The target is 30S ribosomal protein S21 from Alphaproteobacteria, and the sequence used here may be a single domain of it. The site combines a largely nonpolar helical face with the N-terminal loop that precedes it and nearby strand residues.

Target sequence: MSIVFKQDPYTIAMVMDLVKAEKKKALSMREWKHRLAGYGYAIKDTDQGMVLETLPHRVAICTLPEQLSH

The binder is a 124-residue nanobody (VHH), starting from: EVQLVESGGGVVQPGGSLRLSCAASGFTSDFYVYYWYRQAAGIERELIASISRGGTTNYADSVKGRFTISRDNSENTMYLQMNSLRAEDTGLYYCVKRMIIRPRGGLFGYTDHWGQGTLVTVSS

Predicted complex (target, then binder):
């Protein structure tokens, strides 16, 4: 087992699957954000869309696909 | 404890087929990607196929059209169907499961879990 911290297409795709799956489970935006916080993520609403951040320091990773906004 | 066990390797003639299996146990994450890597003697490991949780597949050009990666409905077993085998396909085949972990500092985190490998020999 090795632990790695970096961005690559396959890891990004896995995280998007997590974000989508937790949204389907959530009954509200507040619950969705709470669920993601359990995995170490935050969402920041901006005029250009939702930005996914790492906790605890809220460092931006990427913008979420538009179909996940709402 | 996470464990991956490959099986299905063997000796086959050129043009033949083999189906490799990778049985995964001890995994609790729903968020992962499976890979197949192969390694011939004296060469670096080659990523040959991948399948995401959602079913998206990718293949190296060297195997495209000949190999098919798939997984069962339980998502505990991954397969590699290898058709039209050639001598250059000889090598040790590894399955790998990548699972995400808690991220840090603007970077996604993951762990890779490797099997021990199953040997494929293509010879007349």
């Amino acid at each position: 087992m090795s632990i790695v911290f970096k961005q690559d297409p396959y890891t990004i795709a896995m995280v998007m699957d997590l974000v989508k799956a937790e949204k389907k489970k959530a009954l509200s935006m507040r619950e969705w954000k709470h669920r993601l916080a359990g995995y170490g993520y935050a969402i920041k609403d901006t005029d250009q869309g939702m930005v996914l951040e790492t906790l605890p320091h809220r460092v931006a990773i990427c913008t979420l696909p538009e179909q996940l906004s709402h | 404890e996470v464990q991956l066990v490959e099986s299905g390797g063997g000796v086959v003639q050129p043009g033949g087929s083999l189906r490799l299996s990778c049985a995964a146990s001890g995994f609790t994450s729903d968020f992962y990607v499976y890979y197949w890597y192969r390694q011939a003697a004296g060469i670096e490991r080659e990523l040959i196929a991948s399948i995401s949780r959602g079913g998206t597949t990718n293949y190296a050009d060297s195997v495209k059209g000949r190999f098919t990666i798939s997984r069962d409905n339980s998502e505990n077993t991954m397969y590699l169907q290898m058709n039209s085998l050639r001598a250059e396909d000889t090598g040790l085949y590894y399955c790998v499961k990548r699972m995400i972990i808690r991220p840090r500092g603007g970077l996604f985190g993951y762990t890779d879990h490797w099997g021990q490998g199953t040997l494929v020999t293509v010879s007349s």

Residues are numbered sequentially along each chain, not by an antibody scheme. All structures and effects on binding described here come from computation, not measurement. Each variant is compared with the parent sequence, meaning the best design up to that point.

## Variant 1: positions 100 and 110

Changing Ile100 to Thr and Tyr110 to Gly, both in the binder's CDR3 loop, gives a variant predicted to bind worse. Both substitutions remove nonpolar bulk, but neither this variant nor the starting design can be placed reliably on the target, so contacts cannot explain the result.

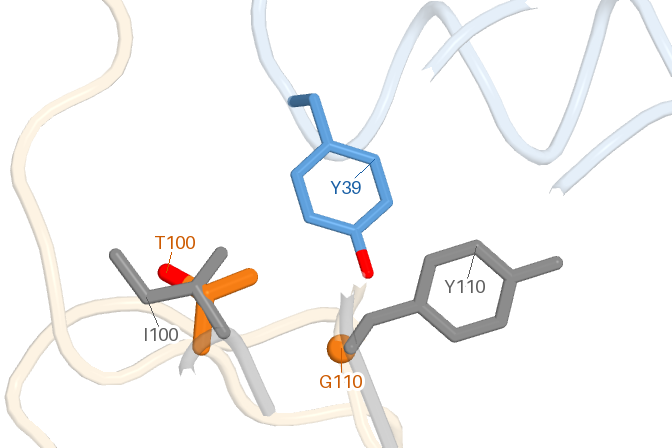
Ile100 to Thr and Tyr110 to Gly near target Tyr39, with the parent overlaid on the variant's pose (old side chains gray, new ones orange, target residues blue). Each close-up shows one of several predicted models, with close polar atoms joined by dashes; the description keeps to bonds found in a majority of the models.

## Variant 2: position 110

Tyr110 to Glu is predicted to destabilize the complex. The binding geometry remains uncertain, though the results with Gly and Glu together suggest that the aromatic ring is useful here.

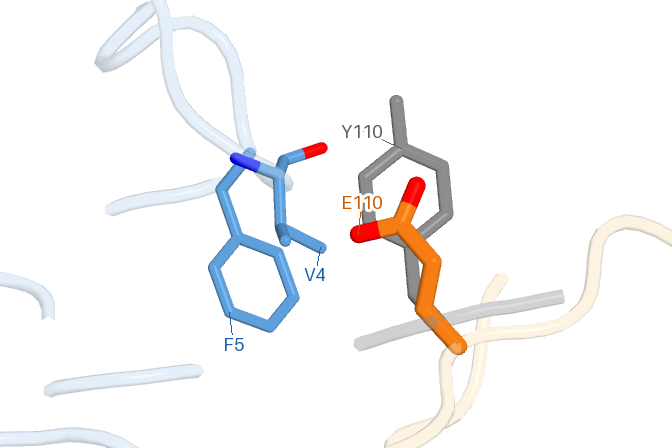
Tyr110 to Glu near target Val4 and Phe5, with the parent overlaid on the variant's pose.

## Variant 3: positions 33 and 111

With Val33 to Leu in CDR1 and Thr111 to Leu in CDR3, predicted binding is about the same. The model does settle on a pose, with Leu33 against target Tyr10 and Met14, and Leu111 against target Met1, Ser2 and Ile3. These contacts bring no clear advantage, and the starting design remains the parent sequence.

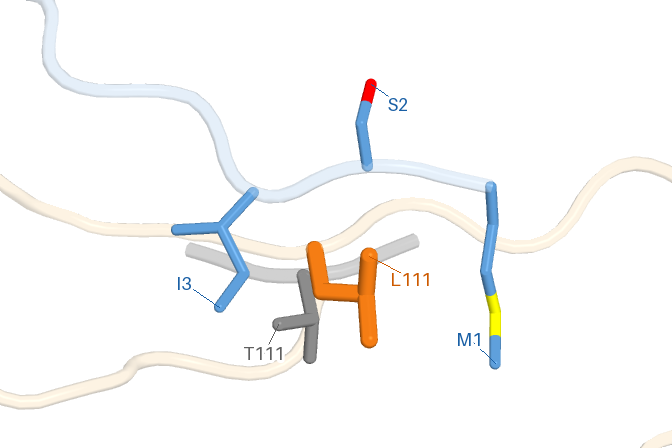
Thr111 to Leu beside target Met1, Ser2 and Ile3.

## Variant 4: position 111

Thr111 to Tyr leaves predicted binding essentially unchanged. There is no dependable pose to interpret, but neither Leu nor Tyr suggests a benefit from extra bulk at this position.

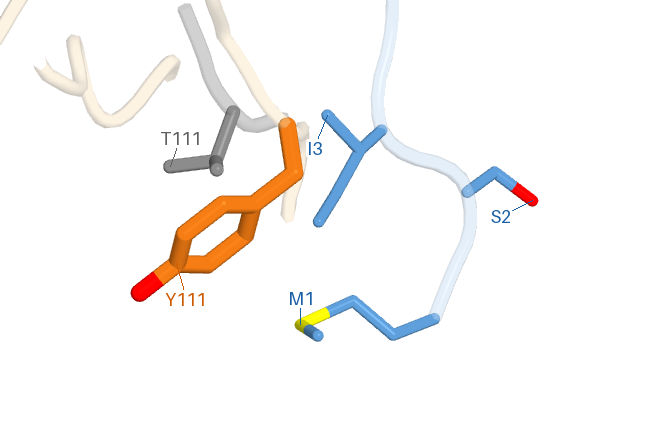
Thr111 to Tyr beside target Met1, Ser2 and Ile3.

## Variant 5: positions 100 and 101

On changing Ile100 to Leu and Ile101 to Glu in CDR3, the modelled interface improves. A defined pose emerges, with Leu100 against Met14, Val15 and Leu18 of the target helix and Glu101 against target Ile3. Leucine branches farther from the backbone than isoleucine and may fit this nonpolar patch more easily, although the two substitutions cannot be credited separately. Both are carried forward.

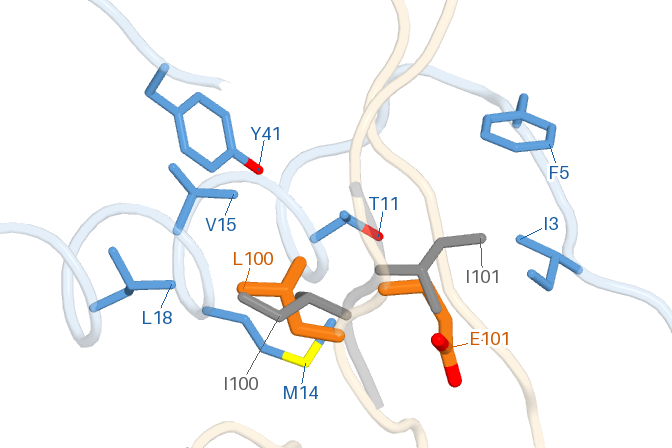
Ile100 to Leu and Ile101 to Glu among target residues including Ile3, Met14, Val15 and Leu18.

## Variant 6: positions 98 and 101

Arg98 to Ser with Glu101 to Lys, both in CDR3, is predicted to bind far worse. In the parent sequence, Arg98 forms a salt bridge with target Asp8 and lies against target Met14, while the variant has no reliable placement. Losing that charge pair is a plausible cause, but the charge reversal at 101 may contribute.

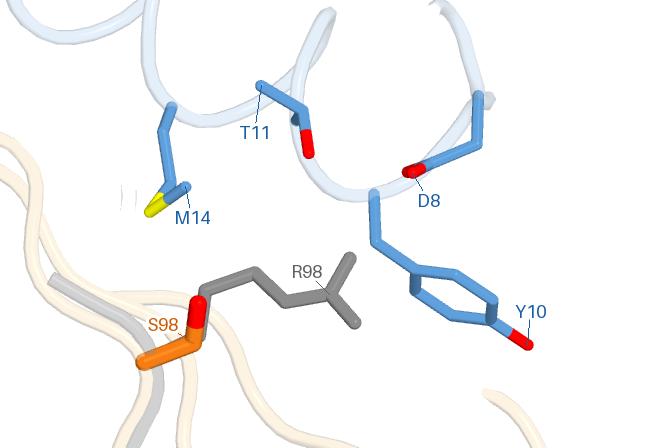
Arg98 to Ser overlaid on the parent's pose, near target Asp8, Tyr10, Thr11 and Met14.

## Variant 7: position 108

Phe108 to Pro in CDR3 is predicted to stabilize the complex. Proline still touches target Thr11, Val15 and Ile61, but gives up Gln7, Ile12, Tyr41 and a backbone hydrogen bond with Lys6. Other CDR3 contacts with target Ile3 and Phe5 also disappear. The contacts therefore do not explain the gain, which may come from proline stiffening the loop. Pro108 joins the parent sequence.

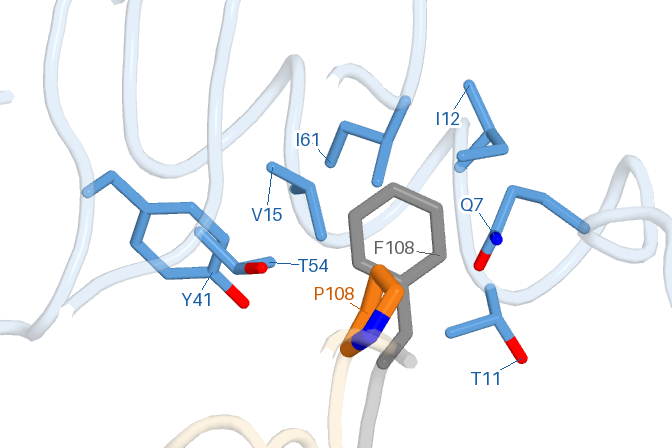
Phe108 to Pro among target residues including Gln7, Thr11, Val15, Tyr41 and Ile61.

## Variant 8: position 98

With Arg98 to Gly alone, the modelled interface deteriorates sharply and the pose becomes uncertain. Glycine has no side chain to pair with target Asp8 or cover Met14, and it may also loosen the base of CDR3.

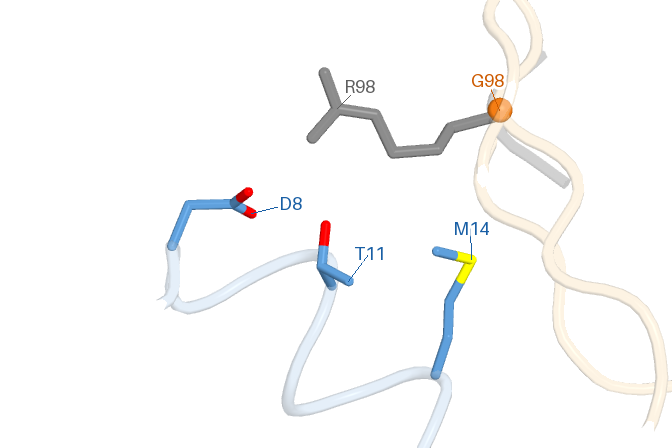
Arg98 to Gly overlaid on the parent's pose, near target Asp8, Thr11 and Met14.

## Variant 9: positions 98 and 102

Arg98 to His and Arg102 to Lys, in CDR3, are together predicted to destabilize the complex greatly. No trustworthy pose remains. Histidine is shorter than arginine and mostly neutral, so it is probably a poor partner for target Asp8. Lysine keeps the charge at 102 but may not reproduce arginine's hydrogen bond to the backbone of target Gly38.

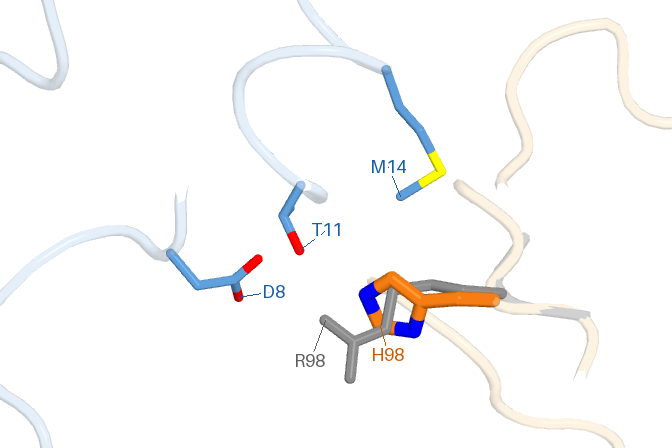
Arg98 to His overlaid on the parent's pose, near target Asp8, Thr11 and Met14.

## Variant 10: positions 31 and 108

The variant combining Phe31 to Tyr in CDR1 with Pro108 to Gly is predicted to bind much worse, and its placement is unresolved. In the parent sequence, Phe31 rests on target Asp17, Leu18 and Ala21. An added hydroxyl could be awkward there, or glycine could make CDR3 too flexible; the pair does not distinguish these explanations.

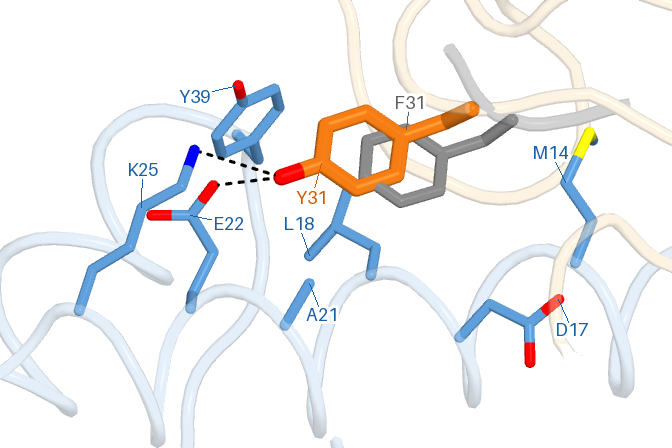
Phe31 to Tyr near target residues including Asp17, Leu18 and Ala21.

## Variant 11: position 106

Gly106 to Tyr in CDR3 makes little difference to predicted binding. The backbone hydrogen bond to target Thr54 persists, and the new ring reaches target Met1, Ile3, His57 and Val59, while binder Leu107 loses contact with target Gln7. A broader footprint is not necessarily an advantage, and Gly106 stays.

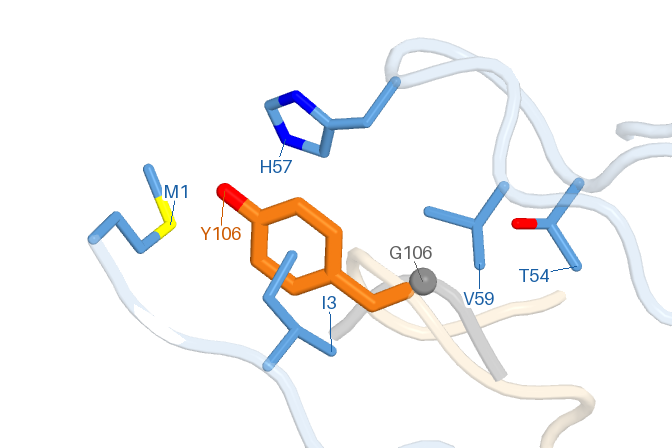
Gly106 to Tyr with target Met1, Ile3, Thr54, His57 and Val59.

## Variant 12: positions 99 and 103

After Met99 to Glu and Pro103 to Arg in CDR3, the modelled interface deteriorates severely, leaving no dependable pose. In the parent sequence, Met99 only grazes target Met14, whereas Pro103 sits against target Gly40, Tyr41 and Thr54. A long, charged arginine may not fit where the compact ring does, though the new charge at 99 could also matter.

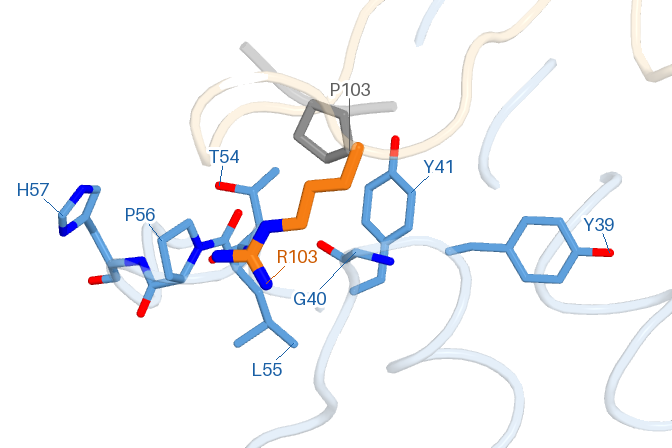
Pro103 to Arg overlaid on the parent's pose, near target residues including Gly40, Tyr41 and Thr54.

## Variant 13: positions 31 and 102

Phe31 to His with Arg102 to Tyr is predicted to bind far worse. The model cannot place the binder with confidence. Histidine offers a more polar ring to target Leu18 and Ala21, and tyrosine may miss the hydrogen bond to target Gly38. Either or both could be responsible.

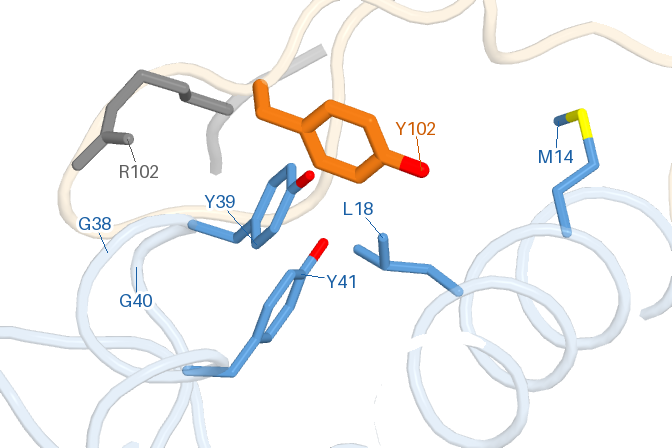
Arg102 to Tyr near target residues including Gly38, Tyr39, Gly40 and Tyr41.

## Variant 14: position 35

Tyr35 to Phe in CDR1 is predicted to stabilize the complex greatly. Both rings lie against target Tyr10, so the hydroxyl may have been costly to bury or may have hindered close packing. In CDR3, Glu101 regains target Ile3, and Arg104 and Leu107 regain target Phe5, while Leu107 leaves target Gln7 and Pro108 leaves target Val15. Part of the benefit may thus be indirect. Phe35 is carried forward.

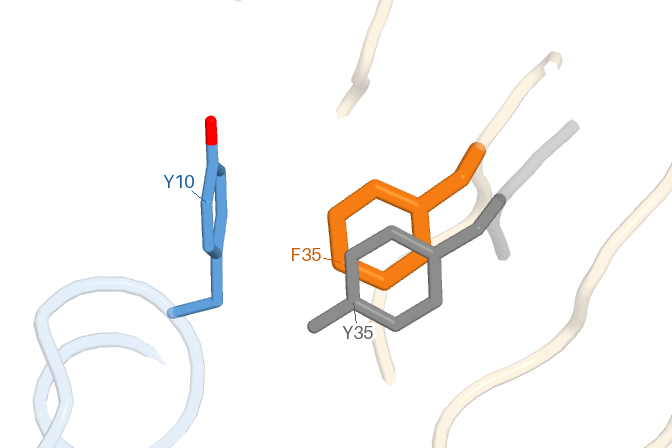
Tyr35 to Phe beside target Tyr10.

## Variant 15: positions 54 and 98

With Gly54 to Ser in CDR2 and Arg98 to Pro, the nanobody is predicted to bind worse. It adopts a different pose, in which Pro98 meets target Tyr39 instead of Asp8 and Met14. Gly54 only brushes target Asp17 and Ser54 makes no consistent contact, so losing the arginine seems the likelier cause, though it is not isolated here.

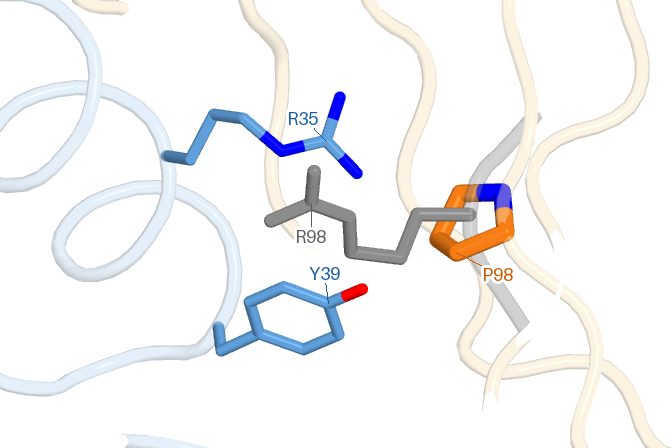
Arg98 to Pro near target Arg35 and Tyr39, with the parent overlaid on the variant's pose.

## Variant 16: position 98

Arg98 to Tyr is predicted to destabilize the complex severely. Tyrosine preserves the contact with target Met14 but not the salt bridge with Asp8. Elsewhere, Tyr110 gains target Met14 and Pro108 loses target Gln7. Bulk at 98 apparently cannot replace the charge pair.

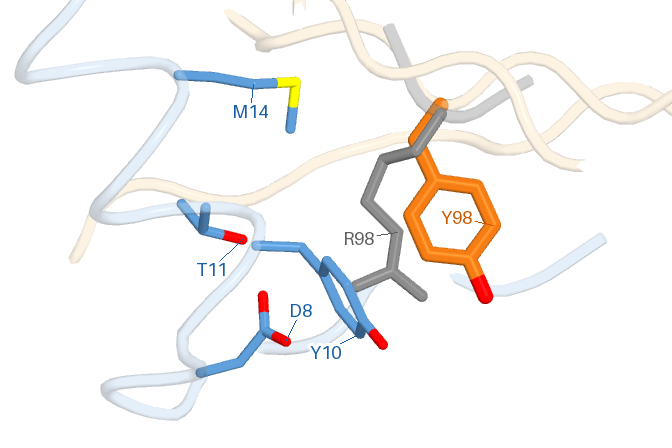
Arg98 to Tyr with target Asp8, Tyr10, Thr11 and Met14.

## Variant 17: position 107

With Leu107 to Tyr in CDR3, the modelled interface deteriorates greatly. Leucine rests on target Phe5, whereas tyrosine lies against target Pro56 and His57 and hydrogen-bonds to the latter. The pose shifts, adding hydrogen bonds to target Asp17 and Thr11 and packing against Tyr10. These apparently fail to offset the loss of the Phe5 contact and of those from Glu101, Arg102 and Pro103 to target Ile3, Gly38 and Gly40, respectively.

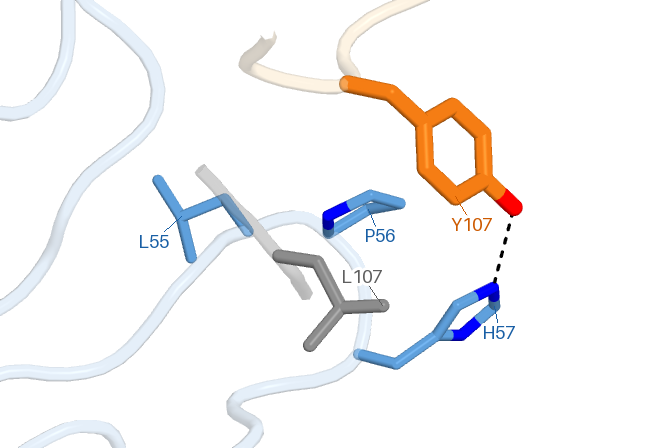
Leu107 to Tyr near target Leu55, Pro56 and His57, with the parent overlaid on the variant's pose.

## The resulting design

Variant 14 is the best overall and is predicted to bind far better than the starting design, with a confidently modelled interface. It carries Tyr35 to Phe, Ile100 to Leu, Ile101 to Glu and Phe108 to Pro.

Final sequence: EVQLVESGGGVVQPGGSLRLSCAASGFTSDFYVYFWYRQAAGIERELIASISRGGTTNYADSVKGRFTISRDNSENTMYLQMNSLRAEDTGLYYCVKRMLERPRGGLPGYTDHWGQGTLVTVSS

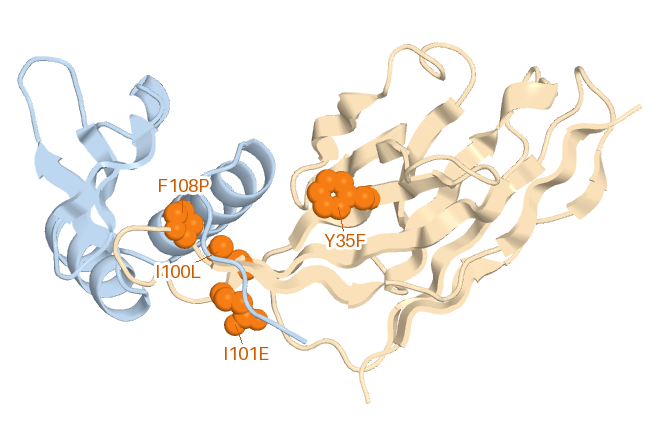
The final complex, with the target pale blue, the binder pale orange and side chains that differ from the start as orange spheres.

The predictions favor a binder that covers the target helix with nonpolar side chains and pairs an arginine with target Asp8. Arg98 is the clearest requirement, since every variant replacing it fares worse. Around it, Phe35 lies on target Tyr10, Leu100 on target Met14, Val15 and Leu18, and Phe31 on target Asp17, Leu18 and Ala21. Phenylalanine is strongly preferred to tyrosine at 35, while the evidence for Phe31, Leu100 and Glu101 comes only from paired substitutions.

The models also favor a CDR3 that follows the target's N-terminal loop. In the final complex, Pro108 and Tyr110 form backbone hydrogen bonds with target Lys6 and Val4, and Leu107 covers target Phe5. Arg102 and Pro103 engage the region around target Gly38 to Tyr41 and appear worth keeping, again on paired evidence.

Extra bulk at binder positions 33, 106 and 111 brings no evident gain. The predictions argue against removing the positive charge at 98, putting tyrosine at 107 or glutamate at 110 and, more tentatively, replacing either CDR3 proline.